Designing an antibody against nitrogen regulatory protein P-II

Target, from the Terrabacteria group: MKKIEAIIRPIRLEIVKAALADAGITGMTASDVRGSGRPNEERSPFFRGSEYIIYLSPKLKLEVVVRDEDVDLAIEVILENARTGEEGDGKIFVLPIAGAERIRTGETGDAVL

Starting antibody Fv: VH: QVQLVQSGAEVKKPGSSVKVSCKASGGSIGTNPISWVRQAPGQGLEWMGWIWSSFGLENYAQKFQGRVIITADESSNTAYMELNSLKSEDTAVYYCAKNVGYDPDSGSRSYIGILEIWGQGTMVTVSS VL: DIVLTQTPLSLPVSLGDQASISCRSSQSVPPSNDYYAPHWYLQKPGQSPKLLIYKTSNRYSGVPDRFSGSGSGTDFTLKISRVEAEDLGVYFCSQRSRGGRVTFGAGTKLELK

The two are predicted to dock like this:
Amino acid sequence: MKKIEAIIRPIRLEIVKAALADAGITGMTASDVRGSGRPNEERSPFFRGSEYIIYLSPKLKLEVVVRDEDVDLAIEVILENARTGEEGDGKIFVLPIAGAERIRTGETGDAVL
Amino acid sequence: QVQLVQSGAEVKKPGSSVKVSCKASGGSIGTNPISWVRQAPGQGLEWMGWIWSSFGLENYAQKFQGRVIITADESSNTAYMELNSLKSEDTAVYYCAKNVGYDPDSGSRSYIGILEIWGQGTMVTVSS
Amino acid sequence: DIVLTQTPLSLPVSLGDQASISCRSSQSVPPSNDYYAPHWYLQKPGQSPKLLIYKTSNRYSGVPDRFSGSGSGTDFTLKISRVEAEDLGVYFCSQRSRGGRVTFGAGTKLELK
Repeated sequence: MKKIEAIIRPIRLEIVKAALADAGITGMTASDVRGSGRPNEERSPFFRGSEYIIYLSPKLKLEVVVRDEDVDLAIEVILENARTGEEGDGKIFVLPIAGAERIRTGETGDAVL
Repeated sequence: QVQLVQSGAEVKKPGSSVKVSCKASGGSIGTNPISWVRQAPGQGLEWMGWIWSSFGLENYAQKFQGRVIITADESSNTAYMELNSLKSEDTAVYYCAKNVGYDPDSGSRSYIGILEIWGQGTMVTVSS
Repeated sequence: DIVLTQTPLSLPVSLGDQASISCRSSQSVPPSNDYYAPHWYLQKPGQSPKLLIYKTSNRYSGVPDRFSGSGSGTDFTLKISRVEAEDLGVYFCSQRSRGGRVTFGAGTKLELK
């Protein structure tokens, strides 16, 4: 069992969500976040001297927990559908899950998926 | 753009091991999965496994589970396939292969199972 | 594990003939999910395999338009509208399983009569 955290462009959510559902991956959580990547000096109106300004822009964090056998598919679906080819497309992180339990029933592990 | 160059041919005795290298140029070895595929003389293609080293993910064909070890060294931009406990039926050409990722003309690609770039192959002969 | 059945295993042709190669899969590909769609490769004598068609029907860059792929569900077809000498060799279909394992068909040898 792994958790996938994808930081993507907000405008890509609908496409990524639909593609994950079509691939059979329906359990997901989205949150509005602010994020930075590689700084772009051309977009800073106040760059002076050697000062480097970190700019946080709107992003979407998509969280998906999947069985081990679905991790590669989930990564592929998100990559293919979130990519625009432009700077700021985001990142994917893969995290191990130590345990899971369904609050209502007490089911554990992959059964909660 | 991406090229895969494999190590040279090897002759091995039964019971020994072989480790074939696959060096990438024009792209990173770890950004996409890299697969190992073998072909016995006069036979078809047989997928052995892949590694996706940027995510620490790997997968092996059930036939080779426990005998094959696939690794990658991102500092040398090189993948390796090691096959243990060699038998005469392991005599084959061993290929590394990978896809190069996003294709702007088609708009999308799968990373698993689409093998766009192939190494030249490495002949491994197992004989007594 | 996926089983891919290619037919025929040997296909004798004259130059200029139409050729048709079948690949039948034990894993159905739903219309909404092309991550399991099969791919086609050509291996000429003494060469590494080369990608021809990906995701059922998409021609790879540089592949002539006399090659076409089609199919749905479990049945997939590669067609060559007019066989040329450079098309001779062994054709393989391949497919990805859940869990990211890959299977090749046994191959179809396209050869002169």

The site is a largely helical surface where acidic E69, D72, E76 and E80 lie among hydrophobic L73, I75 and L79, with D22, loop residue R83 and strand residue V94 nearby. Antibody residues are prefixed H: (heavy) or L: (light) and numbered sequentially along each chain; unprefixed residues are the target's. All structures and binding outcomes here are computed, not measured. Each design modifies the baseline, the best so far.

1. H:P33 in CDR-H1 and H:G101 in CDR-H3 have no steady target contact. Would H:P33R with H:G101Y bind more weakly or more strongly than the start? More strongly, the prediction says, and this becomes the baseline. The arginine forms salt bridges with D72 and E76, while the tyrosine rests on L79 and R83. Complementary charge and added packing could both contribute.

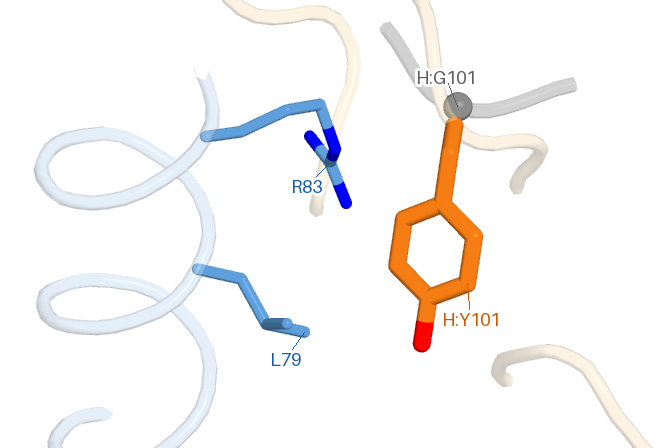
H:G101Y beside L79 and R83, with old side chains gray, new ones orange and target residues blue. The close-ups each come from a single predicted structure, whose polar contacts are dashed; only those that persist from model to model count as bonds in the text.

2. In CDR-L3, L:R98 lies against E69 and L:G100 grazes D72. Is the design with L:R98K and L:G100S a stronger or weaker binder? Stronger, as modelled, and both changes carry forward. The lysine makes a salt bridge with E69 and the serine hydrogen-bonds to D72, so either may help by partnering an acid.

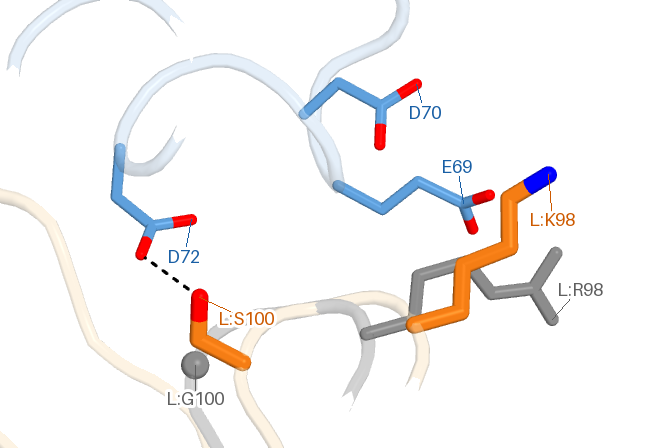
L:R98K and L:G100S near E69, D70 and D72.

3. H:S53 in CDR-H2 has no steady contact, while H:Y101 touches L79 and hydrogen-bonds to R83. Do H:S53H and H:Y101G cost any binding? No, predicted binding holds about level, and the baseline stays. Neither new residue engages the target. The tyrosine therefore looks dispensable, hinting that H:R33 mattered more in design 1.

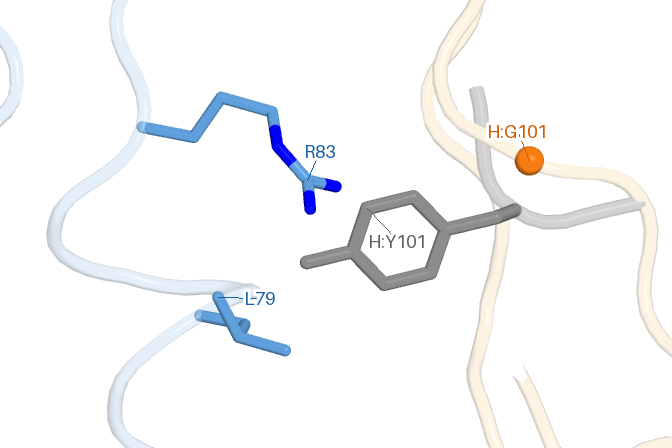
H:Y101G beside L79 and R83.

4. H:R33 pairs with D72 and E76, and H:F55 in CDR-H2 sits on I75 and V94. Are H:R33T and H:F55M bad news for binding? Yes, predicted binding suffers badly. Threonine loses touch with the acids, while methionine still finds hydrophobic partners in I75 and I92. The missing salt bridges are the likelier cause, though the changes are not separated.

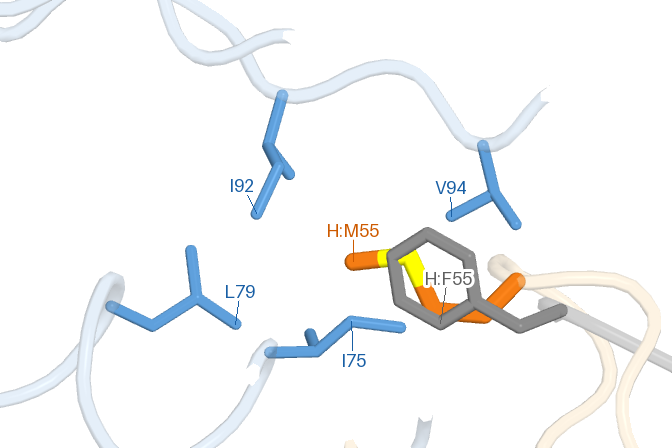
H:F55M among I75, L79, I92 and V94.

5. Would H:F55Y alone, at that same contact with I75 and V94, weaken or strengthen binding? Probably neither; the prediction is roughly equal, and phenylalanine stays. Tyrosine covers the same residues, and its hydroxyl appears to add nothing.

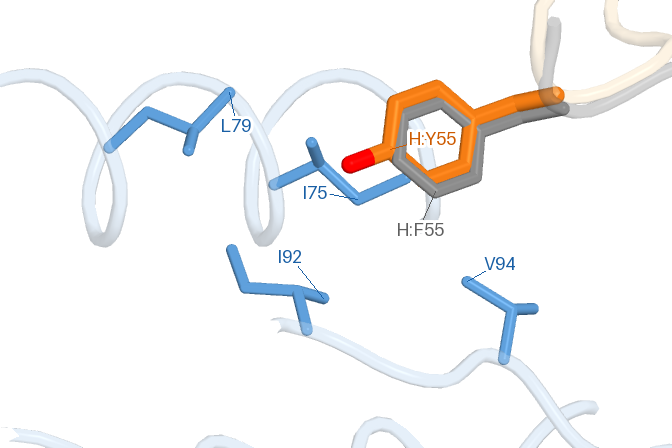
H:F55Y among I75, L79, I92 and V94.

6. H:P104 in CDR-H3 makes no steady contact. Is the H:P104G design a stronger or weaker binder? Stronger in the model, making it the new baseline. Glycine only brushes R83 and G85, but H:I112 gains packing against L79 and E80 and a backbone hydrogen bond to E80. Replacing rigid proline with flexible glycine may let the loop settle better.

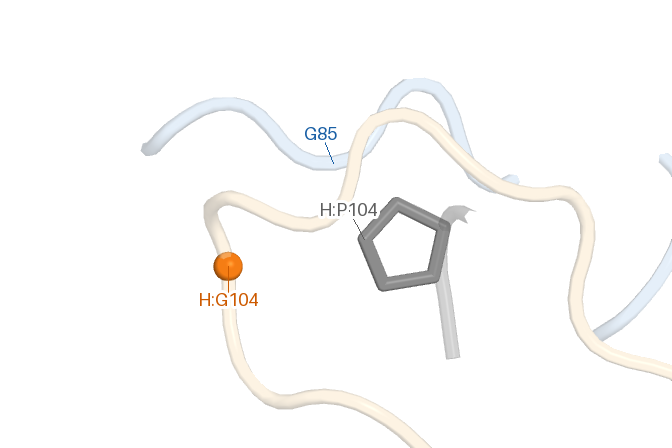
H:P104G near G85, with the old binder laid onto the new pose.

7. H:R33 bridges D72 and E76, and H:G104 skims R83 and G85. Do H:R33I and H:G104Q cost anything? Yes, a great deal of predicted binding. Isoleucine makes no steady contact, glutamine scarcely reaches G85, and H:I112 loses its hold on L79. As in design 4, removing the arginine accompanies a large drop, although losing glycine may contribute.

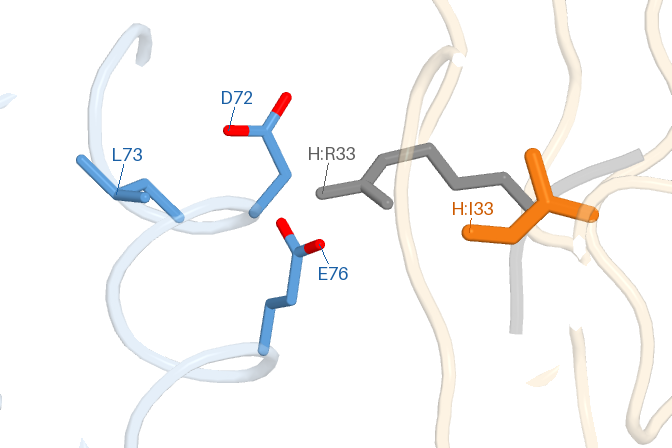
H:R33I near D72, L73 and E76.

8. H:R109 in CDR-H3 has no steady partner, while L:N33 in CDR-L1 hydrogen-bonds to the backbone of D22. Are H:R109M and L:N33K bad news? Yes, computed binding falls. Methionine finds no partner either, and lysine only grazes D22 and G24. The lost hydrogen bond may matter, as may the one that H:I112 no longer makes to E80.

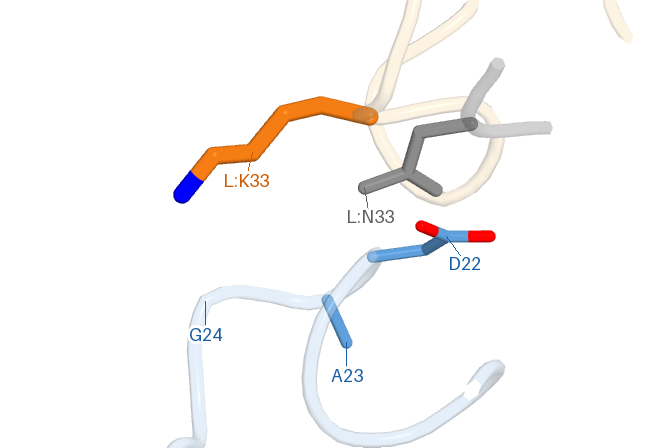
L:N33K beside D22, A23 and G24.

9. H:N32 in CDR-H1 lightly touches L79, and H:W50 in CDR-H2 presses against D72. Would H:N32D with H:W50K bind more weakly or more strongly? More weakly, the model suggests. Lysine gains a salt bridge to D72, but L:S100 loses its hydrogen bond there, and the aspartate makes no steady contact. Another charge may not repay the loss of tryptophan's broad surface, and aspartate may be unwelcome near an acidic site.

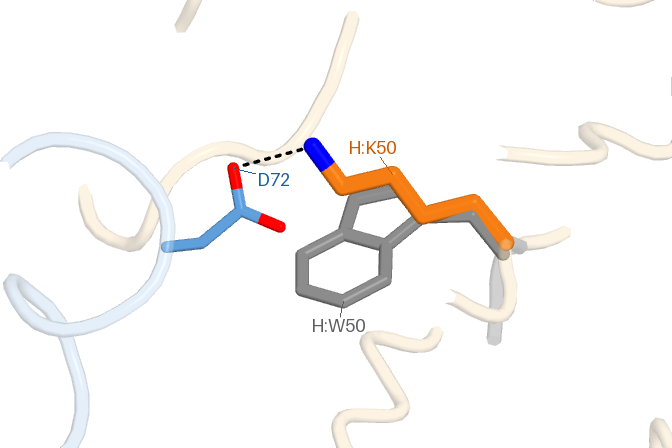
H:W50K beside D72.

10. H:I112 in CDR-H3 lies across E76, L79 and E80, its backbone hydrogen-bonded to E80. Is the H:I112P design stronger or weaker? Weaker, by prediction. Proline touches only E76, and L:Y35 and L:K55 also lose their polar links to E80. Its shorter reach and lack of a backbone NH probably unsettle this area.

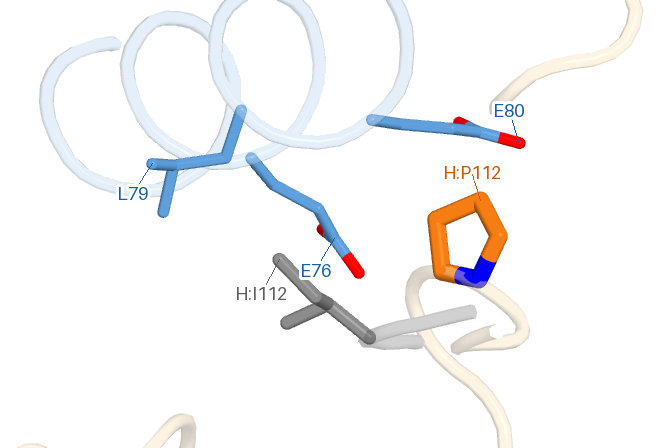
H:I112P beside E76, L79 and E80.

11. H:G104 barely meets R83 and G85, while H:I112 spans E76, L79 and E80. Does combining H:G104W with H:I112P cost binding? Yes, the predicted loss is large. Proline again keeps only E76, and tryptophan finds no steady contact. The drop exceeds that of proline alone, suggesting that the loop accommodates bulk at H:104 poorly.

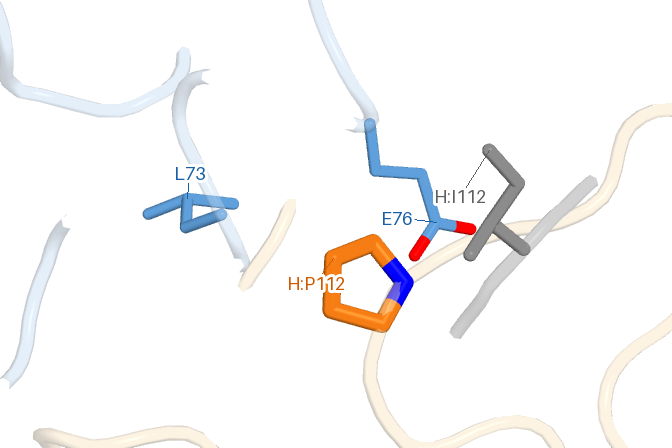
H:I112P near L73 and E76, with the old binder laid onto the new pose.

12. H:F55 covers I75 and V94, and H:D105 in CDR-H3 has no steady contact. Are H:F55N and H:D105Y bad news? Yes, predicted binding drops sharply. The model cannot place this antibody reliably, so its contacts are unknown. Small, polar asparagine plausibly suits the hydrophobic patch poorly, but either change could be responsible.

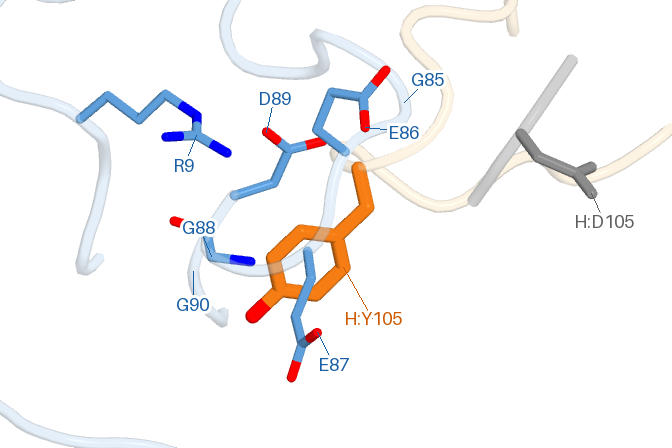
H:D105Y near R9 and the G85 to G90 stretch, with the variant laid onto the earlier design's pose.

13. H:I112 contacts E76, L79 and E80, and L:K98 pairs with E69. Would H:I112Y with L:K98R weaken or strengthen binding? Weaken it, according to the prediction. Tyrosine touches only E80 and loses the backbone hydrogen bond. Arginine bridges E69 and D70 but approaches positively charged R67. Poorer packing and charge repulsion could each play a part.

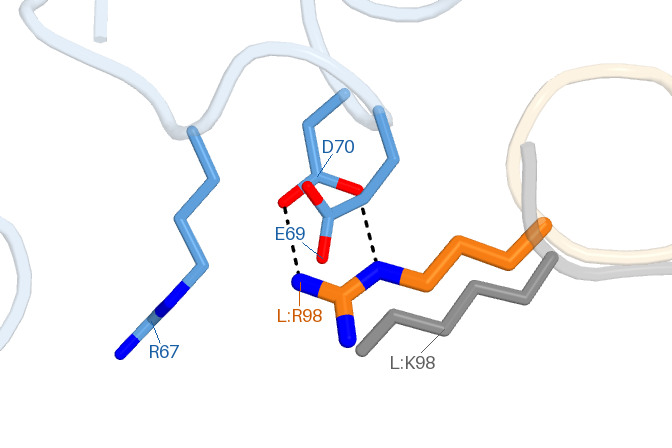
L:K98R near R67, E69 and D70.

14. H:D105 has no steady partner, while L:R96 in CDR-L3 forms a salt bridge with E76. Is the design with H:D105Y and L:R96V stronger or weaker? Weaker, as computed. Neither replacement engages the target, and H:I112 shifts off L79 and E80. Losing the salt bridge is a plausible cause. H:D105Y still permits a pose here, casting more suspicion on H:F55N in design 12.

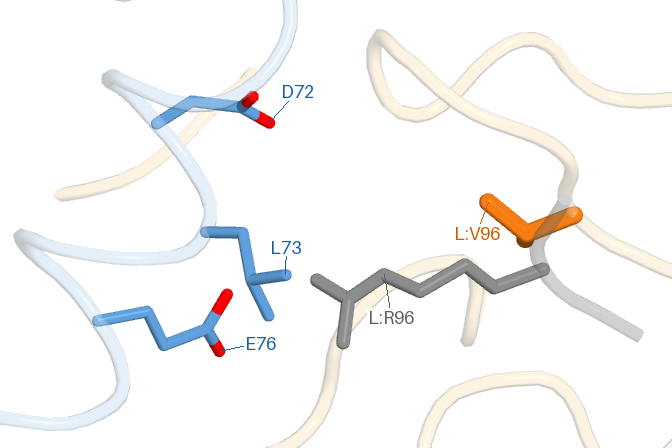
L:R96V near D72, L73 and E76.

15. H:Y101 leans on R83, and H:G104 just brushes R83 and G85. Do H:Y101R and H:G104A cost anything? Yes, predicted binding declines. Arginine gains contact with L79 and a salt bridge to E76, while alanine has no steady contact. However, H:I112 loses L79 and its hydrogen bond to E80, so either change may disturb the loop arrangement that came with glycine.

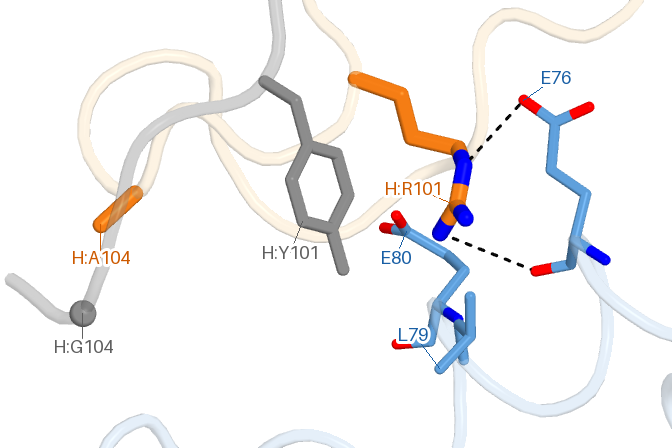
H:Y101R and H:G104A near E76, L79 and E80, with the old binder laid onto the new pose.

16. Is H:I112A, trimming the side chain that spans E76, L79 and E80, bad news? Yes, modelled binding suffers. Alanine offers only a backbone hydrogen bond to E76, and L:K55 loses its salt bridge with E80. Like proline and tyrosine, it seems unable to reproduce isoleucine's fit along the helix.

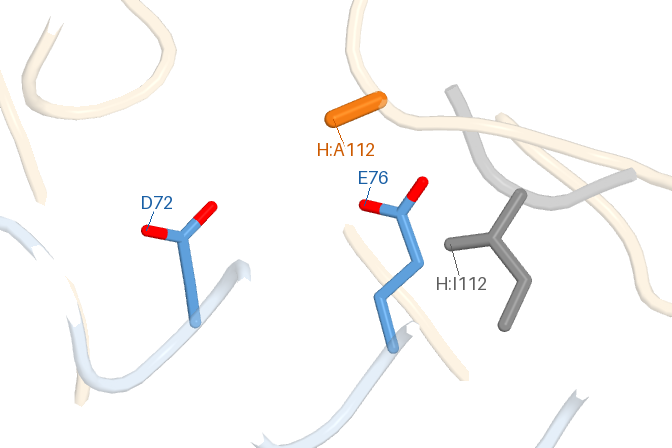
H:I112A near D72 and E76, with the old binder laid onto the new pose.

Design 6 is the best overall, carrying H:P33R, H:G101Y, H:P104G, L:R98K and L:G100S. It is predicted to bind far better than the start, with a confidently modelled interface.

Its sequence: VH: QVQLVQSGAEVKKPGSSVKVSCKASGGSIGTNRISWVRQAPGQGLEWMGWIWSSFGLENYAQKFQGRVIITADESSNTAYMELNSLKSEDTAVYYCAKNVYYDGDSGSRSYIGILEIWGQGTMVTVSS VL: DIVLTQTPLSLPVSLGDQASISCRSSQSVPPSNDYYAPHWYLQKPGQSPKLLIYKTSNRYSGVPDRFSGSGSGTDFTLKISRVEAEDLGVYFCSQRSKGSRVTFGAGTKLELK

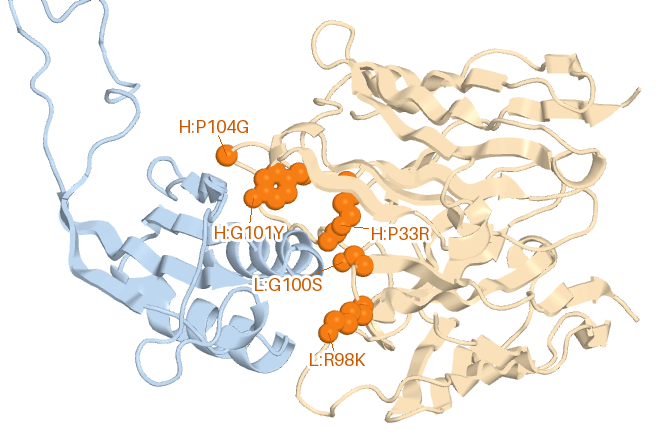
The final complex, with the target pale blue, the binder pale orange and side chains that differ from the start as orange spheres.

What does this target want from a binder? The predictions favor well-placed positive charges facing its acids: H:R33 at D72 and E76, L:R96 at E76, L:K98 at E69 and L:K55 at E80. Hydrogen bonds from L:S100 to D72, L:N33 to D22 and L:Y35 to E80 and N81 accompany them. These roles are inferred from contacts and paired changes, not isolated tests.

Single changes give clearer evidence, favoring flexible glycine over proline at H:104, branched, hydrophobic isoleucine at H:112, and phenylalanine or tyrosine equally at H:55, over I75 and V94. Tryptophan at H:50 looks worth keeping, while the tyrosine at H:101 appears optional.

The predictions argue against uncharged replacements at H:33 or L:96, bulk at H:104, a small polar residue at H:55, and proline, alanine or tyrosine at H:112. They also caution against adding positive charge indiscriminately, since designs with new salt bridges from H:50 or H:101 fare worse while losing other contacts.